Substitutions in a minibinder against a RinA family regulator

The target was a phage transcriptional regulator of the RinA family, from Eubacteriales.

Target sequence: MKENQEKALSLKAKDEILQAVFKEYQYAKETLEKIHDENYFPKVHFDYIIHEQTSSYQFYEHRLLHRLDQMQNSQKLIRFVDEVLARLPPKEREILTREYIDHAQTDWWKDSYARSSYYRTKNRALDHMLEYLMLS

Starting binder sequence: QIDYATRIALILLNVVRRYIRTGESDDPAELREILKQGLILFRKAGGPDTPEAREVLREIRELMRAV

A model of the two together, with the target as the first chain:
């Protein structure tokens, strides 16, 4: 108790932060898939180039620059989260992956872990993941 | 990488905003600690280098004073 005079985050706060991080992680993956989809790059018909070229060129340039920025930010977030996950012990990585990425059923762990061991490992996983996300 | 620091800091900011909006947390010290982690992220990343990053940092500082 005395060594905890600094404010530690509650388990609820840690869980909510990680839920939000993994939501952004999944969104980054979806965004990257959309950017690589041909439907995300509008087609240009020759017949309209002359009269729409200035507006269409500015539109495509703005969309292209925006897409490149989204792609780079998405790739950086994915790479960062993947690197942090790779630093975790295998059991901690499994728990976070099943719970926050795969959205496994509530009792997915019961065949592999005792209850106290599961929650102890999960708590360590939350602490390590947040430490690496914020201190790395 | 400044970009991921900004995204994580924004996540932290939005968690605190939600707690305030919903009343789910009445512990101001915890809310300030979450916001403090956002400040630490920017410090370690060498500070904000985009208008978006500067706005996130400004909002964190403003909310920290209000909490």
């Amino acid at each position: 108790m005395k060594e905890n005079q600094e404010k530690a985050l509650s388990l609820k706060a840690k869980d909510e932060i990680l839920q939000a991080v993994f939501k952004e992680y999944q969104y980054a993956k979806e965004t990257l898939e959309k950017i690589h989809d041909e439907n995300y790059f509008p087609k240009v018909h020759f017949d309209y180039i002359i009269h729409e070229q200035t507006s269409s060129y500015q539109f495509y340039e703005h969309r292209l620059l925006h897409r490149l920025d989204q792609m780079q930010n998405s790739q950086k977030l994915i790479r960062f989260v993947d690197e942090v996950l790779a630093r975790l012990p295998p059991k901690e990585r499994e728990i976070l992956t099943r719970e926050y990425i795969d959205h496994a059923q509530t009792d997915w762990w019961k065949d592999s872990y005792a209850r106290s061991s599961y929650y102890r490992t999960k708590n360590r996983a939350l602490d390590h993941m947040l430490e690496y996300l914020m201190l790395s | 990488q400044i970009d991921y620091a900004t995204r994580i800091a924004l996540i932290l900011l939005n968690v605190v905003r939600r707690y305030i909006r919903t009343g789910e947390s009445d512990d101001p010290a915890e809310l300030r600690e979450i916001l403090k982690q956002g400040l630490i992220l920017f410090r370690k990343a060498g500070g904000p280098d985009t208008p978006e990053a500067r706005e996130v940092l400004r909002e964190i500082r403003e909310l920290m004073r209000a909490v």

All structures and binding outcomes described here were computed, not measured.

Round 1 combined Y4S in the binder's first helix with I34T in its second. Y4 had rested on target F80, and I34 on target L9. When both were introduced, the predicted complex was far weaker, and the starting sequence remained the working design. The variant could not be placed reliably, perhaps because both nonpolar contacts had been trimmed.

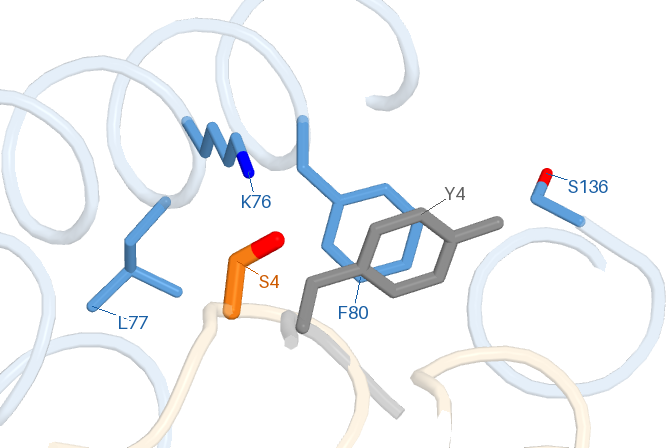
Y4S is shown with the old side chain in gray, the new in orange, and target K76, L77, F80 and S136 in blue. Only one of the repeated predictions is pictured each time, with dashes for its possible hydrogen bonds; the text follows the consensus of the predictions, so the two can differ.

Round 2 tried K44R in the second helix, where lysine lay against target L135 and hydrogen-bonded to its backbone. The substitution made little difference to predicted binding and was not kept. Arginine only grazed target M134 and L135, while binder Y4 gained a possibly compensating hydrogen bond to the backbone of target S136.

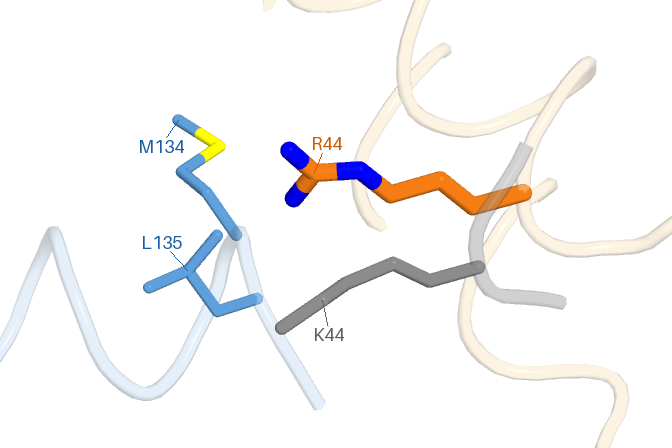
K44R is shown beside target M134 and L135.

Round 3 paired Y19R in the first helix with Q37R in the second. Y19 had touched target A13 and E16, and Q37 target M134. Predicted affinity turned out higher, and both entered the working design. R19 formed a salt bridge with target E16, while R37 lay along target L9 and M134 and hydrogen-bonded to the backbone of target K7. Either arginine could have supplied the gain.

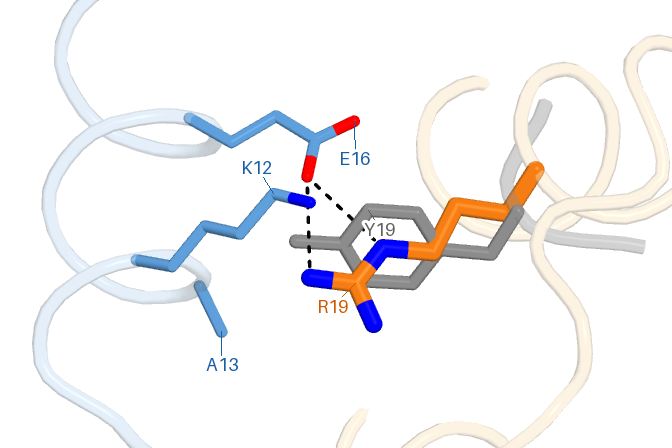
Y19R is shown beside target K12, A13 and E16.

Round 4 made R37W and K44R, replacing the arginine that spanned target K7, L9 and M134 and a lysine now just brushing target L135 and S136. With these in place, the binder was expected to bind worse, and neither was kept. W37 met target L9, L130 and M134, and R44 bonded to the backbone of target M134. Losing the hydrogen bond to target K7 may have outweighed these additions.

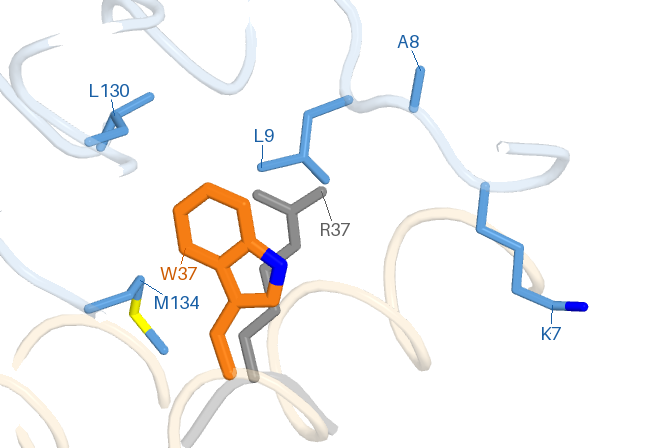
R37W is shown with target K7, L9, L130 and M134.

Round 5 introduced Q1D at the binder's amino terminus and A45V in its second helix, where neither old residue had a lasting target contact. Against the working design, the variant was predicted to be a far poorer binder and was dropped. D1 hydrogen-bonded to target Q70 and V45 touched target F80, gains that did not explain the decline.

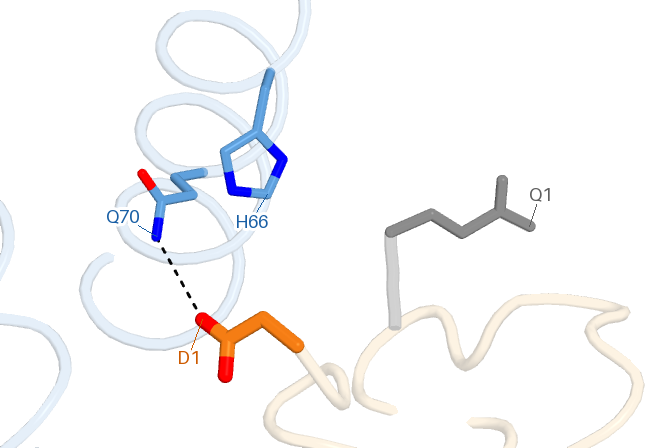
Q1D is shown near target H66 and Q70, with the old binder overlaid on the new pose.

Round 6 changed the first helix with V15L and R18V. V15 had sat against target E16 and I17, and R18 had formed a salt bridge with that glutamate. Following these substitutions, the modelled complex was far less stable, and both were discarded. No dependable binding geometry emerged. The lost charge pair or crowding by leucine could have been responsible.

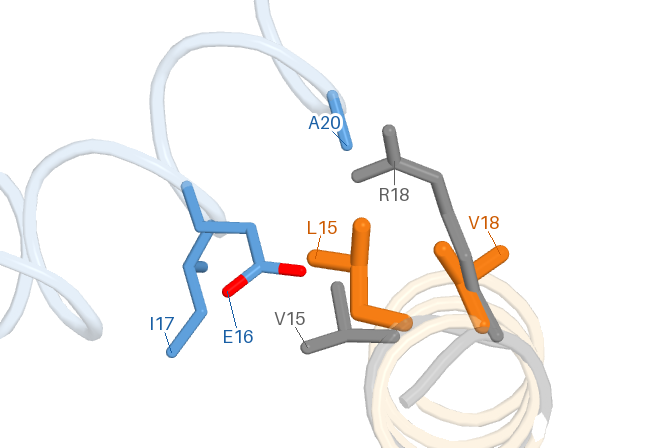
V15L and R18V are overlaid on the earlier pose, near target E16, I17 and A20.

Round 7 joined L12A in the first helix to E30S in the second. L12 had contacted target I17, while E30 touched target A13 and hydrogen-bonded to the side chain and backbone of target S10. When both were shortened, the predicted complex was much weaker, and the pair was rejected. The binder's placement became uncertain, plausibly through loss of packing, hydrogen bonds or both.

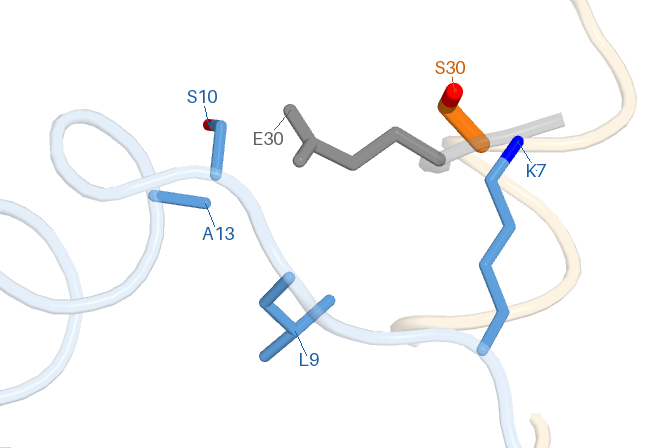
E30S is overlaid on the earlier pose, near target K7, L9, S10 and A13.

Round 8 placed Y4K and R7G in the first helix. Y4 had touched target F80, while R7 formed a salt bridge with target E24 and leaned on target L77. The substitutions made computed binding far worse and were dropped. K4 still reached target F80, but G7 held no contact and the binder shifted. Glycine removed the salt bridge and may also have loosened the helix.

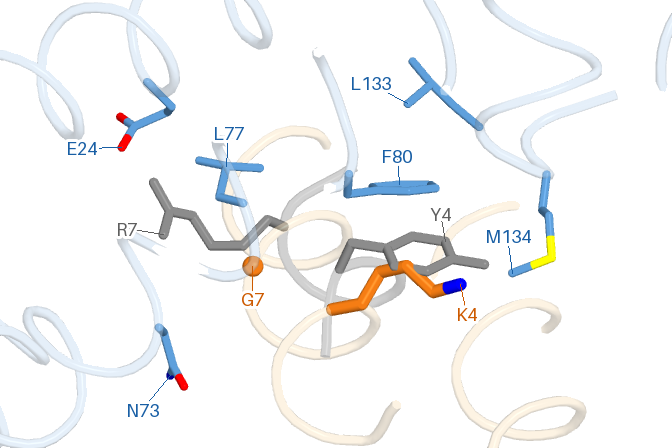
Y4K and R7G are shown with target E24, N73, L77 and F80.

Round 9 tested R37F alone, again replacing the arginine beside target K7, L9 and M134. Predicted affinity came out far lower, so R37 stayed. Phenylalanine met target I17, L130, L133 and M134, but the backbone hydrogen bond vanished and the binder moved, costing its Y4, I11 and V15 contacts. The ring apparently found nonpolar partners at the expense of the wider fit.

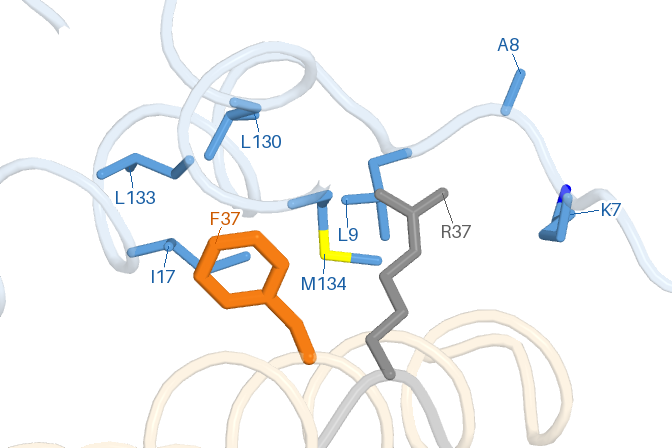
R37F is shown with target L9, I17, L130, L133 and M134.

Round 10 combined E33M and R37W in the second helix. Both old residues had touched target L9, with R37 also reaching target K7 and M134. With this pair in place, the binder was expected to bind less well, and the working design stood. M33 contacted target E6, K7 and L9, and W37 target L9, L130 and M134. Every aromatic variant at binder position 37 had lost the backbone hydrogen bond, suggesting that extra nonpolar contact could not replace it.

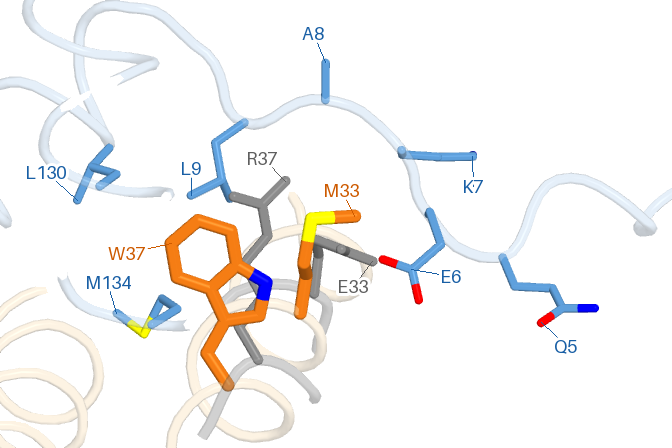
R37W and E33M are shown with target E6, K7, L9, L130 and M134.

Round 11 paired A45V with P48R, in the loop after the second helix. Neither old residue had consistently touched the target. Against the working design, the variant was predicted to be a better binder, and both substitutions were kept. V45 settled against target L77 and F80, while R48 formed a salt bridge with target D69 and a hydrogen bond with target N73. The binder shifted, moving its Y4 from target F80 to target E24, Y27 and A28. Given round 5, any benefit from valine probably depended on the accompanying substitution.

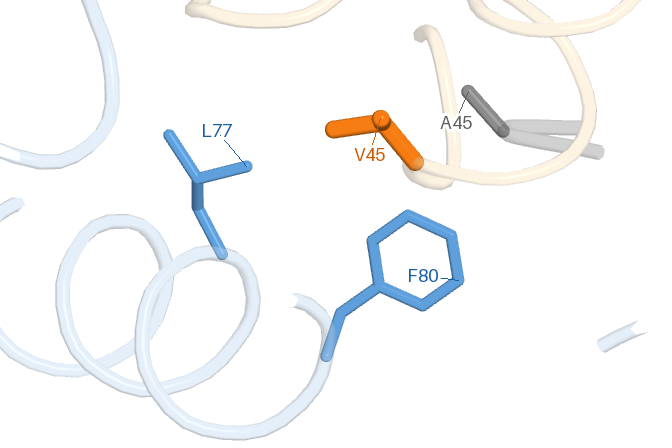
A45V is shown beside target L77 and F80, with the old binder overlaid on the new pose.

Round 12 made V15Y and R48L, replacing the valine against target E16 and the arginine that engaged target D69 and N73. Following the change, the modelled complex was less stable, and the pair was set aside. Y15 touched target A13 and I17 and hydrogen-bonded to target E16, but L48 found no partner. Binder Y4 returned to target F80, suggesting that R48 had helped hold the new orientation.

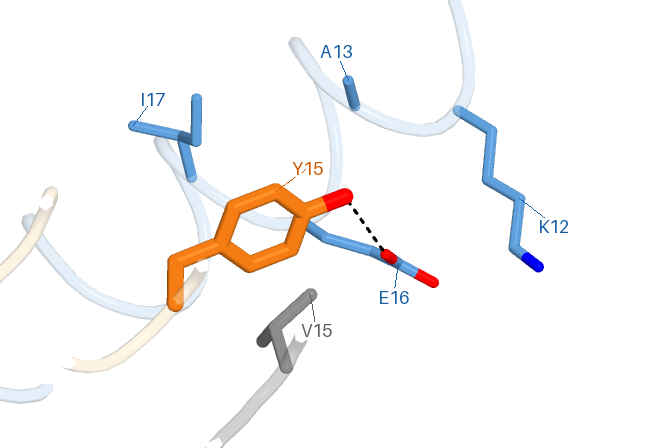
V15Y is shown with target K12, A13, E16 and I17.

Round 13 tried R7F and K44Q. R7 had paired with target E24 and touched target Y27, while K44 contacted target F80, S136 and the M134 backbone. When both were introduced, the predicted complex was far weaker, and neither was retained. In a shifted pose, F7 met target F46 and L77, and Q44 scarcely reached target M134. Losing the salt bridge or the backbone hydrogen bond probably contributed.

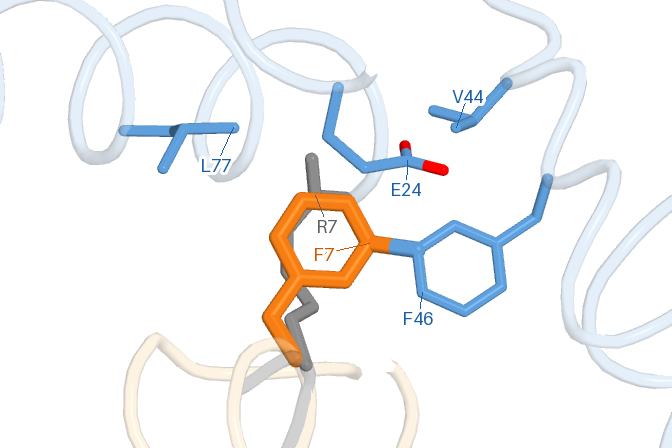
R7F is shown near target E24, F46 and L77, with the old binder overlaid on the new pose.

Round 14 tested R19F, at the first-helix arginine that paired with target E16. It made computed binding much worse, so R19 remained. Phenylalanine lay against target K12, A13 and E16, and binder Y4 slipped back to target F80. Together with the earlier tyrosine, this suggested that the site preferred a positive charge to a ring.

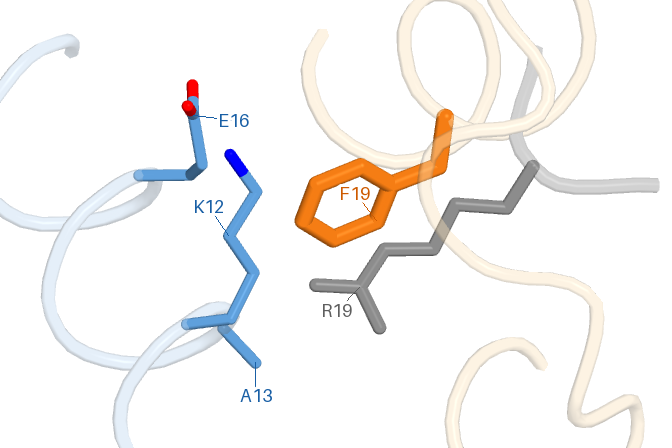
R19F is shown beside target K12, A13 and E16.

Round 15 revisited K44R, with lysine now touching target F80 and S136 and hydrogen-bonding to the backbone of target M134. Predicted affinity turned out higher, and R44 joined the working design. It lay against target F80, L135 and S136 and bonded to the backbones of target L133 and L135. The pose adopted in round 11 probably let arginine's branched tip reach carbonyls it had missed in round 2.

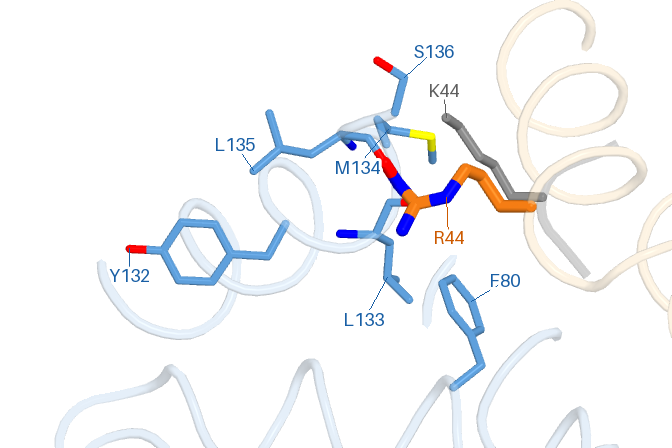
K44R is shown with target F80, L133, M134, L135 and S136.

Round 16 combined D3L, in the binder's opening loop, with R44A. D3 had only skimmed target N73, whereas R44 engaged target F80, L133, L135 and S136. With both in place, the binder was expected to bind far worse, and they were discarded. L3 grazed target K76, A44 lost contact and the pose changed. Removing arginine was the likelier cause, though it was not tested alone.

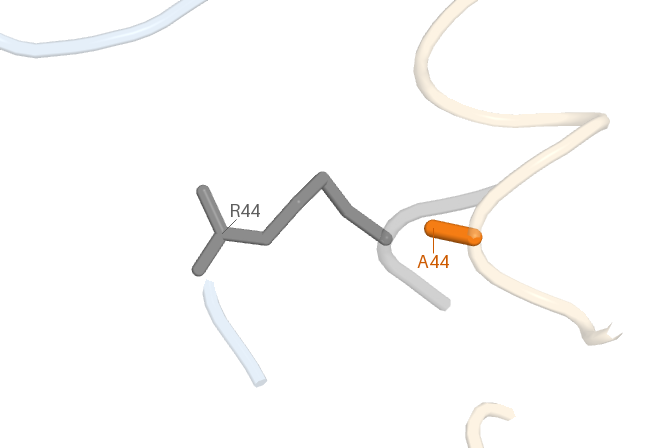
R44A is shown with the old binder overlaid on the new pose and no target residue near enough to draw.

The best design came from round 15 and carried Y19R, Q37R, K44R, A45V and P48R. It was predicted to bind far better than the start, with a confidently modelled interface.

Final binder sequence: QIDYATRIALILLNVVRRRIRTGESDDPAELREILKRGLILFRRVGGRDTPEAREVLREIRELMRAV

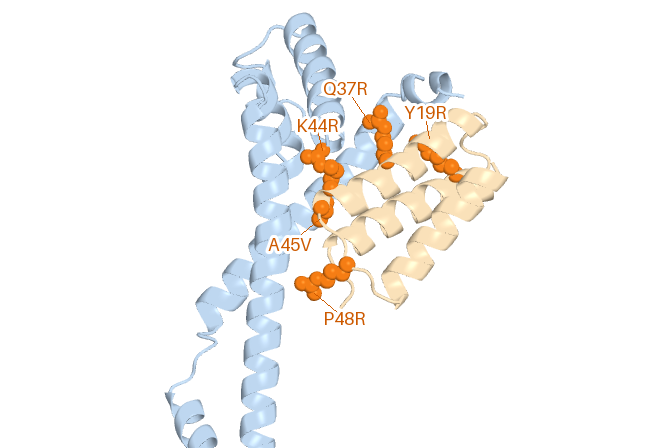
The final complex is shown with the target in pale blue, the binder in pale orange and the substituted side chains as orange spheres.

The predictions favored a nonpolar center bordered by charge pairs and hydrogen bonds. Binder I8, I11, L12, L41 and V45 covered target I17, A20, V21, L77, F80 and M134. Arginines at binder positions 7, 19 and 48 matched target E24, E16 and D69, while arginine also suited position 37, beside target L9 and M134, and position 44, once it could reach the backbones of target L133 and L135. Binder Y4 and E30 supplied further packing and hydrogen bonds, though neither was tested alone. The predictions argued against aromatic rings at binder positions 19 and 37, and against paired changes that shortened interface side chains or removed salt bridges, even when new contacts appeared.